# A nanobody against a helical site on a PadR-family protein

How can one binder cover exposed hydrophobic side chains while also satisfying the charged and polar groups around them? That was the problem posed by a largely helical site on the target, a transcription regulator PadR N-terminal domain-containing protein from Stenotrophomonas. Tryptophan, leucine and valine shared this surface with glutamines, arginines and a run of acidic residues.

Target sequence: MDIPAPAPSSPRPLGRGDLRWLLLWLLGQRPHHGYELIQQVSQMFARRYTPSAGSVYPLLAEFERQHWVLVEPGDGRKCYRLSSTGQALLQVQDEAVQDALLRARHSARQLAKQQLPAPIRQAMAQLTQQLLQQRQPWPPQQVAAAAALIAQAAIVLGADPASPPDPA

Starting nanobody (VHH) sequence: QVQLVESGGGMVQPGGSLRLSCAASGFTFSDHGMSWVRRAPGKGPEWVSTINRRDGSTSYADSVKGRFTISRDNAKNTLYLQMNSLKPEDTALYYCATFIETDSINALHWGQGTQVTVSS

Folding the sequences together gives this model.
């Protein structure tokens, strides 16, 4: 039984204003082609959402018109980079940029939760309820057993069992 | 409409001080973060300082930290920049700036600027 996919091109998890700041923030890190910007935003959502070309390219055109970005010809496609005015804008609007990043991360988590199959969603809600009800100190044997079961669930979902977890 | 009017510039010797003001109108001043940006001759805009709306926190470019202080008076719709220990490299046209979302057009606003000249 297939998991219902979200409708394509439905209302976006990012508003136009937040997408604007994310694109400028990405360009502040390095130059990008427009396609790469679409892919980078999509990766923030683990590909559960991909902004359309119709959402991204009009913003890039506006950035160019405002002199926030410069366009360099590349291998037959426009390569965008932030101008000095664009760099100043990111600093002037640092609060809005940080807020857009936080909202994007929140939307990505909510979209991921909404797309879980119902049995997994229900099991996660029950697990979360039990975790929030735990009183300190946590019994060590219970912690170890629960962690092992959660790790096994991750392996079932495709985690690589040969890689040790990173140290915190 | 949105207006930002800078004042308080002038000529000063190195080591001197100036206080810039920016009178704002045409928007709800207290809802917006405010910034100072400067443009030296032959150069692009360089961010100087920001005072954030959310918590009133301030930030500064490394080149001005410890010498410049940004502040605002929301009751007077006025932004300030106190500039101390001025250096010749601070010579520039100084703008106050804010980002305002308008219906369909340009959201970054600057004033006309006030000239600061630091020379002996």

All structures and binding outcomes here were predicted by computer, and none was measured. Residues were numbered sequentially along each chain, without an antibody numbering scheme. Each trial made one change to the working design, meaning the best nanobody so far.

## The hydrophobic patch and the acidic stretch

Trial 1 made the change F99W in CDR3, and the variant lost heavily to the working design on predicted affinity. The binder's Phe99 had rested against target Arg20, Trp21, Trp68, Leu89 and Gln93. With tryptophan there, no reliable complex emerged, perhaps because the larger ring did not fit among those residues.

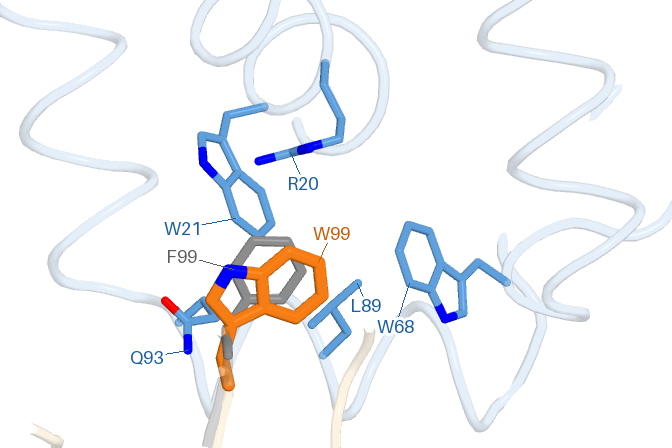
F99W is shown beside target Arg20, Trp21, Trp68, Leu89 and Gln93, with the old side chain gray, the new one orange and target residues blue. Here and below, any dashes link polar atoms that lie close in one sampled model; the discussion ignores those that don't recur across predictions.

Trial 2 tested R54A in CDR2, and the prediction, in short, was much worse. The binder's Arg54 had formed salt bridges with target Glu95 and Asp99, plus a backbone hydrogen bond to Glu95. The alanine variant could not be placed with confidence, which suggested that a long, positive side chain helped beside these acids.

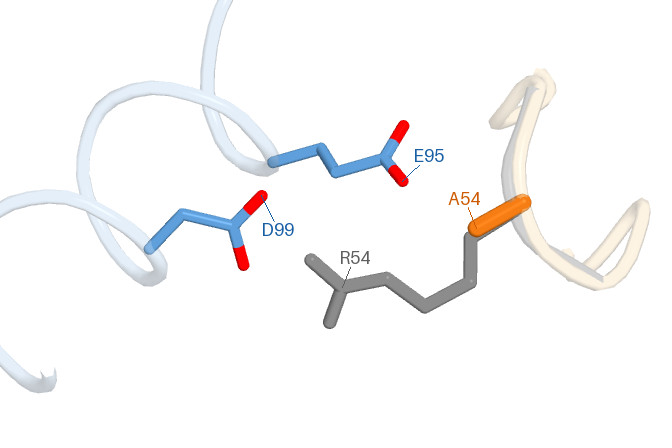
R54A is shown with target Glu95 and Asp99.

## CDR3 and CDR1 against the target helices

Trial 3 assessed I105S in CDR3, and the verdict was a predicted gain. Neither isoleucine nor serine kept a steady hold on the target, so the contacts did not explain the result. A small polar residue may simply have suited the loop better. Ser105 was carried forward.

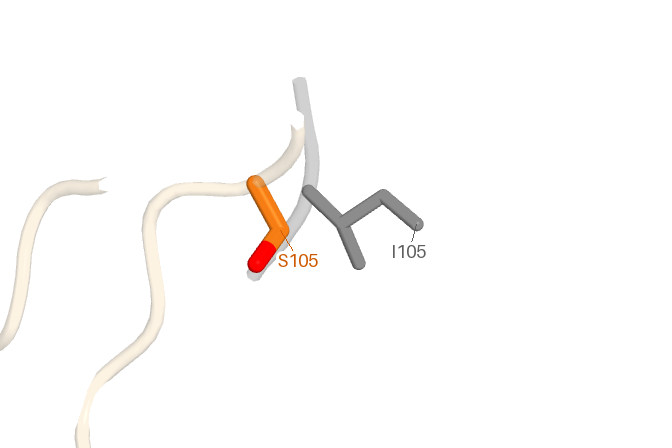
I105S is shown with no target residue close enough to draw.

In trial 4, the CDR1 variant S35G was predicted to perform far worse against the target than the working design. The binder's Ser35 had lain against target Val92, whereas glycine gave no dependable binding arrangement. Removing the side chain may have cost a close fit or loosened the backbone.

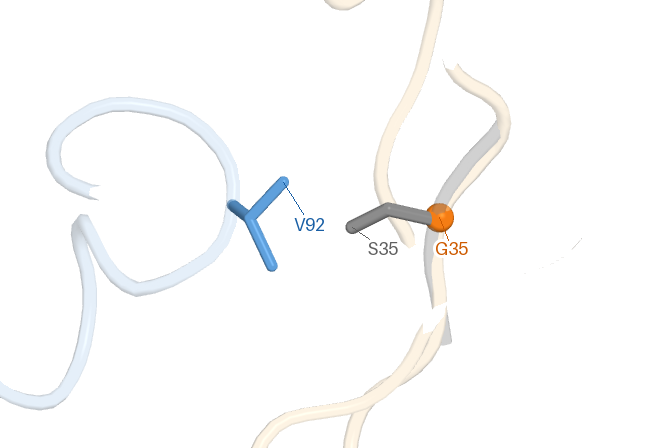
S35G is shown near target Val92, with the variant laid onto the earlier design's pose.

In trial 5, F99S lost to the working design on predicted affinity. By this stage the binder's Phe99 touched target Trp21, Trp68, Leu89 and Gln93. Serine reached only Gln93, to which it made a hydrogen bond, and the salt bridge from binder Glu101 to target Arg20 also disappeared. The new polar contact apparently could not repay those losses.

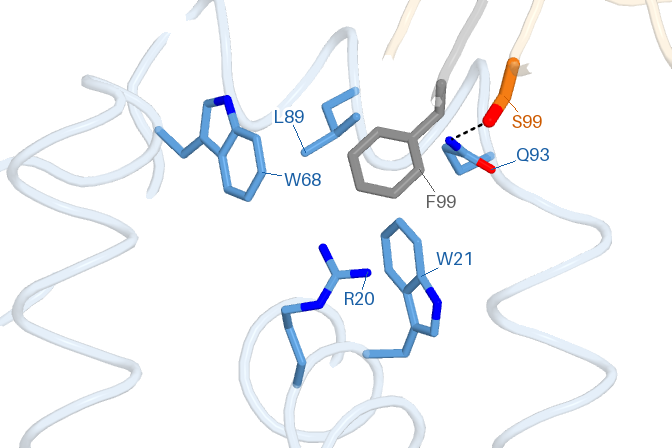
F99S is shown among target Arg20, Trp21, Trp68, Leu89 and Gln93.

Trial 6 tried F99L, and its computed outcome came down to two words: far worse. The phenyl ring's contacts with the target's hydrophobic patch gave way to an uncertain pose, so hydrophobicity alone seemed insufficient. The contacts did not explain why leucine fared worse than serine.

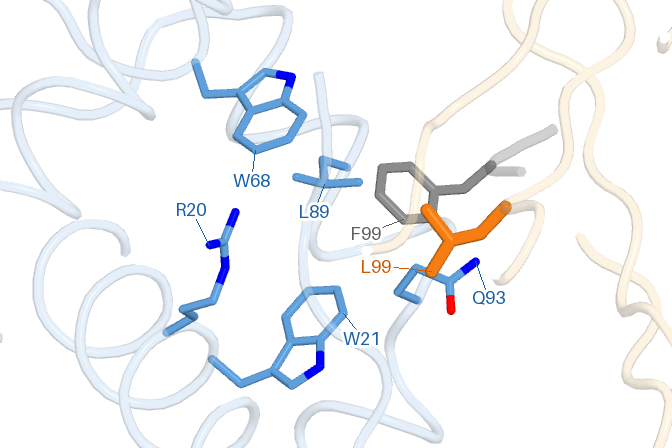
F99L is shown with target Arg20, Trp21, Trp68, Leu89 and Gln93.

Trial 7 assessed N106I in CDR3 and returned a large predicted loss. The binder's Asn106 had only grazed target Arg20 and Gln66, yet isoleucine left no convincing complex. A branched, nonpolar side chain may have suited neither the loop's shape nor these polar neighbours.

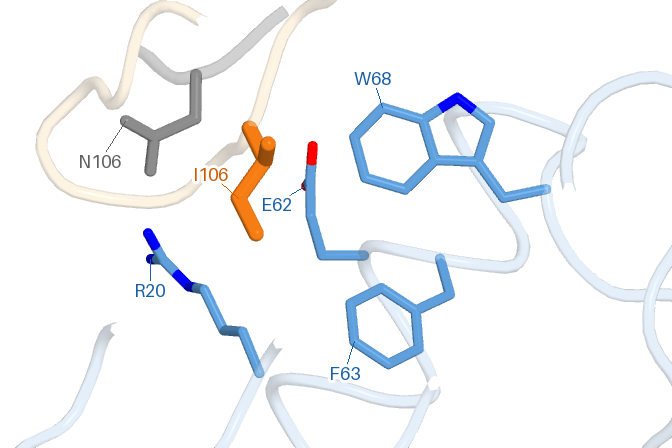
N106I is shown with target Arg20, Glu62, Phe63 and Trp68.

In trial 8, the CDR3 variant E101Q was expected to bind the target far less well than the working design. The binder's Glu101 had formed a salt bridge with target Arg20, and the glutamine variant found no trustworthy placement. Since glutamine kept roughly the same shape, the missing negative charge was the likely cause.

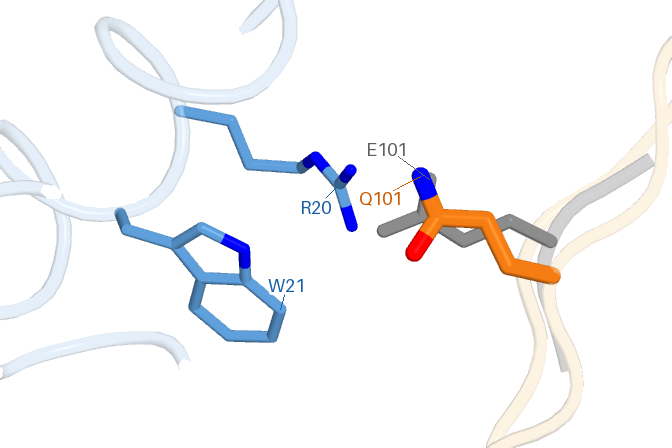
E101Q is shown beside target Arg20 and Trp21.

## The target helix from Gln91 to Glu95

Trial 9 introduced N52R in CDR2, which beat the working design on predicted affinity. The binder's Asn52 had rested against target Glu95. Arginine kept that contact and added a salt bridge to target Asp94, its length and positive charge plausibly suiting this acidic stretch. Arg52 joined Ser105 in the working design.

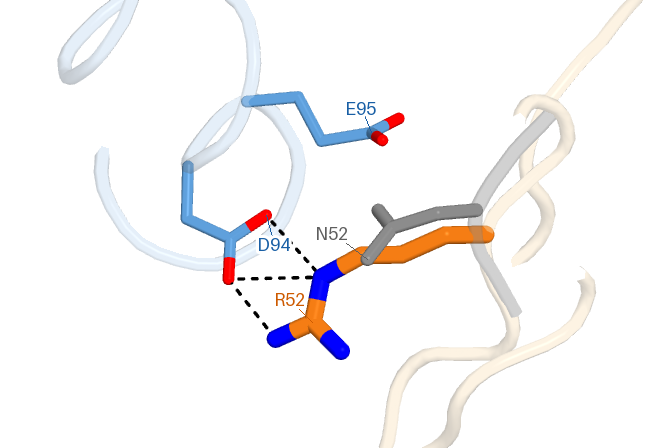
N52R is shown with target Asp94 and Glu95.

Trial 10 tested S35R, and the prediction was, in brief, much worse. Where the binder's Ser35 had fitted against target Val92, arginine produced no credible complex, probably for lack of room. Taken with the glycine result, this suggested that the position needed a side chain, but a small one.

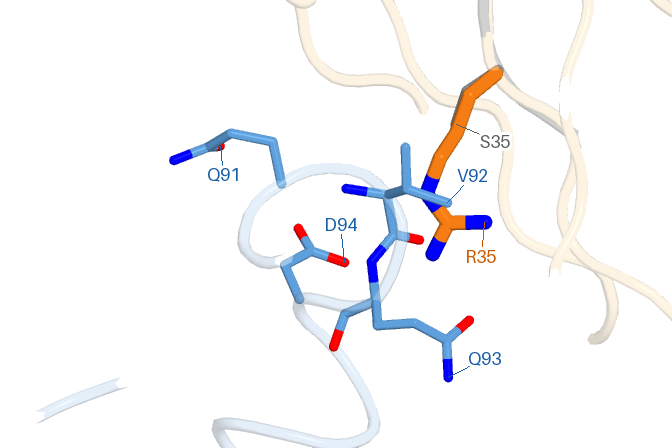
S35R is shown near target Gln91, Val92, Gln93 and Asp94, with the variant laid onto the earlier design's pose.

For trial 11, T50A in CDR2, the computed verdict was a heavy loss. The binder's Thr50 had made only glancing contact with target Gln91 and Val92, but alanine left the binding mode unresolved. So light a contact did not explain so large an effect; threonine may have supported the nanobody's own binding surface.

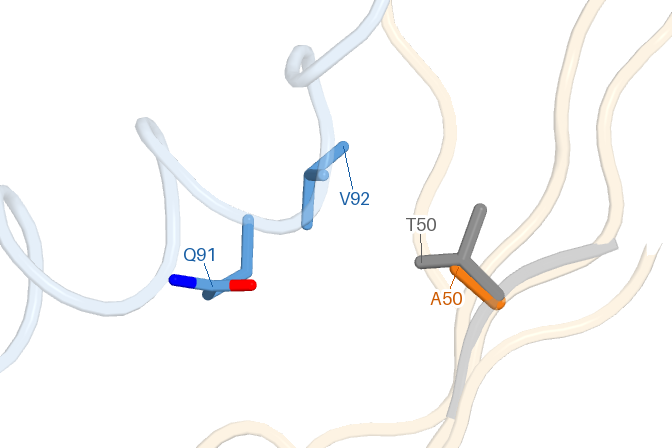
T50A is shown near target Gln91 and Val92, with the variant laid onto the earlier design's pose.

## The hydrophobic patch and its polar borders

In trial 12, F99T was predicted to perform worse against the target than the working design. Like serine, threonine touched and hydrogen-bonded to target Gln93 while giving up Trp21, Trp68 and Leu89. Elsewhere, binder Glu101 lost its salt bridge to target Arg20, and binder Trp47 lost contact with target Ala88. The phenyl ring thus seemed to help seat other parts of the interface.

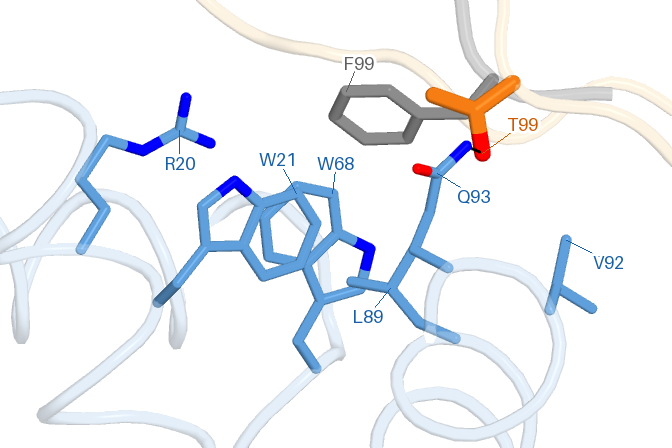
F99T is shown among target Arg20, Trp21, Trp68, Leu89, Val92 and Gln93.

Trial 13 made the change L108W in CDR3, which fell far behind the working design on predicted affinity. The binder's Leu108 had touched target Leu89, and tryptophan reached Ala88 and Val92 as well. Backbone hydrogen bonds also appeared from binder Arg54 to target Glu95 and from binder Phe99 to target Gln93. These added contacts did not explain the loss, a reminder that touching more of a target need not mean fitting it better.

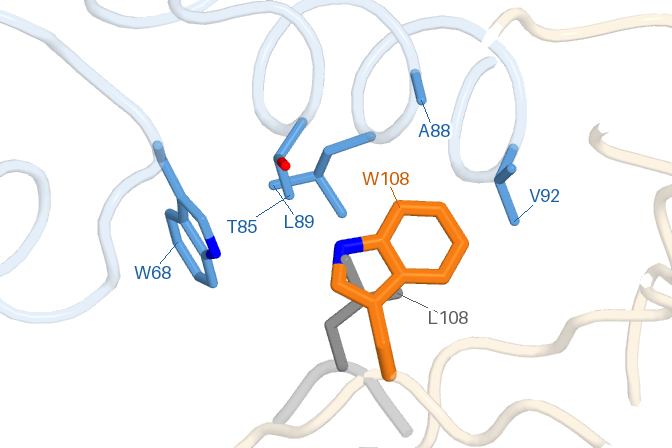
L108W is shown with target Trp68, Thr85, Ala88, Leu89 and Val92.

Trial 14 tested R54K, and the prediction, in a word, was neutral. In the working design at this point, the binder's Arg54 only brushed target Glu95. Lysine lay against Glu95 and formed a salt bridge with target Asp99, so either long, positive side chain seemed acceptable. With no clear advantage to lysine, Arg54 stayed.

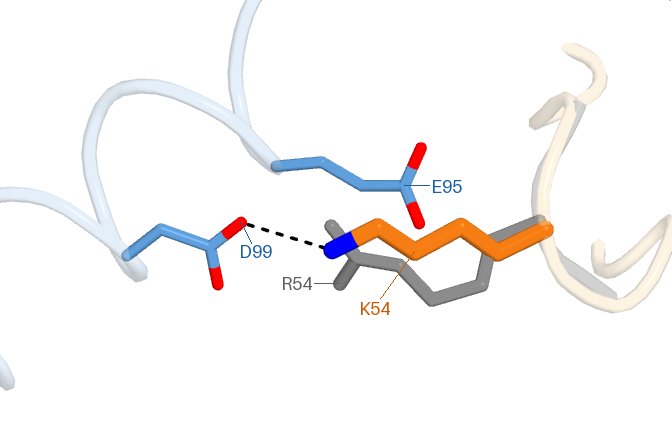
R54K is shown beside target Glu95 and Asp99.

Trial 15 assessed F99H, and the verdict was a large predicted loss. Histidine kept phenylalanine's contacts with target Trp21, Leu89 and Gln93 and added hydrogen bonding to Gln93, including through the backbone, but it no longer touched Trp68. Its smaller, more polar ring was probably a poor match for the hydrophobic patch.

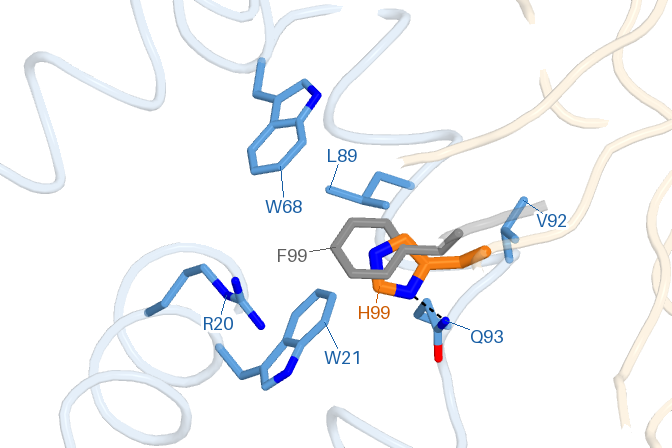
F99H is shown among target Arg20, Trp21, Trp68, Leu89, Val92 and Gln93.

In trial 16, R54G was expected to bind the target less well than the working design. The light touch of binder Arg54 on target Glu95 gave way to no lasting contact, and binder Trp47 parted from target Ala88. This again pointed to a preference for reach and positive charge. The penalty was milder than alanine's, possibly because binder Arg52 now also engaged the acidic stretch.

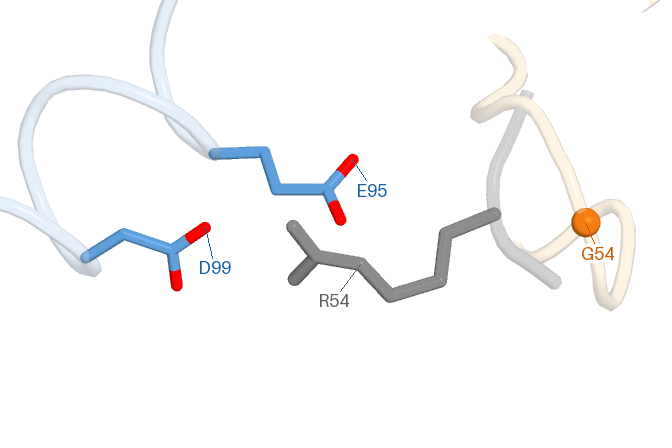
R54G is shown with target Glu95 and Asp99.

Trial 17 introduced N106G, which won against the working design on predicted affinity. The binder's Asn106 had scarcely reached target Gln66, whereas glycine made a backbone hydrogen bond to it. Glycine's conformational freedom may have let the loop settle closer, which would also fit the poor result with the more constrained isoleucine. Gly106 was kept.

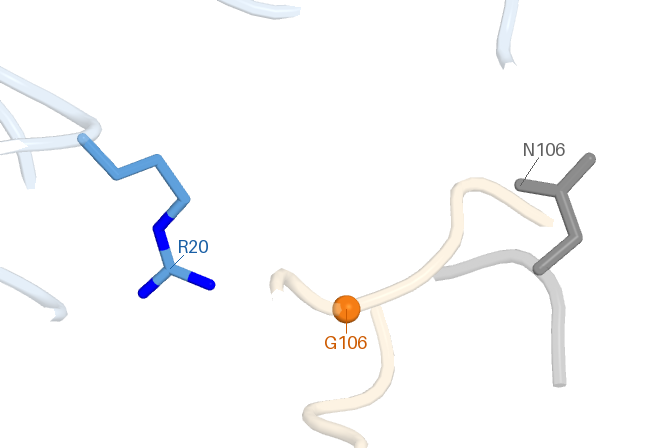
N106G is shown near target Arg20, with the old binder laid onto the new pose.

## The whole interface

The best design overall combined N52R, I105S and N106G. It was predicted to bind far better than the starting nanobody, and its interface was modelled with confidence.

Final sequence: QVQLVESGGGMVQPGGSLRLSCAASGFTFSDHGMSWVRRAPGKGPEWVSTIRRRDGSTSYADSVKGRFTISRDNAKNTLYLQMNSLKPEDTALYYCATFIETDSSGALHWGQGTQVTVSS

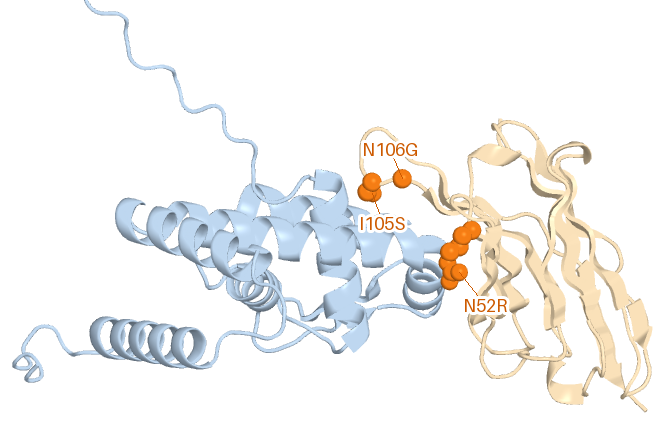
The whole final complex is shown with the target pale blue, the binder pale orange and the side chains that differ from the start as orange spheres.

On the target's hydrophobic patch, the predictions favored phenylalanine at binder position 99, which in the final complex touched target Arg20, Trp21, Trp68, Leu89 and Gln93. Every larger, aliphatic or polar replacement tried did worse. Near target Leu89 and Val92, they favored the modest side chains of binder Ser35, Thr50 and Leu108. The binder's framework residues Pro45, Trp47 and Trp110 together covered target Ser84, Thr85, Ala88 and Gln91, although no trial tested them.

Around that patch, the predictions favored complementary charge: binder Glu101 against target Arg20, binder Arg52 against target Asp94, and arginine or lysine at binder position 54 near target Glu95 and Asp99. Binder Asp55 remained close to the like-charged target Glu95, a possible liability that went untested. In CDR3, the small residues Ser105 and Gly106 were preferred, and in the final complex they made backbone hydrogen bonds to target Arg20 and Gln66, respectively. The predictions argued against replacing the binder's Phe99, removing its charge at 54 or 101, trimming its side chains at 35 or 50, or putting bulkier ones at 35, 106 or 108.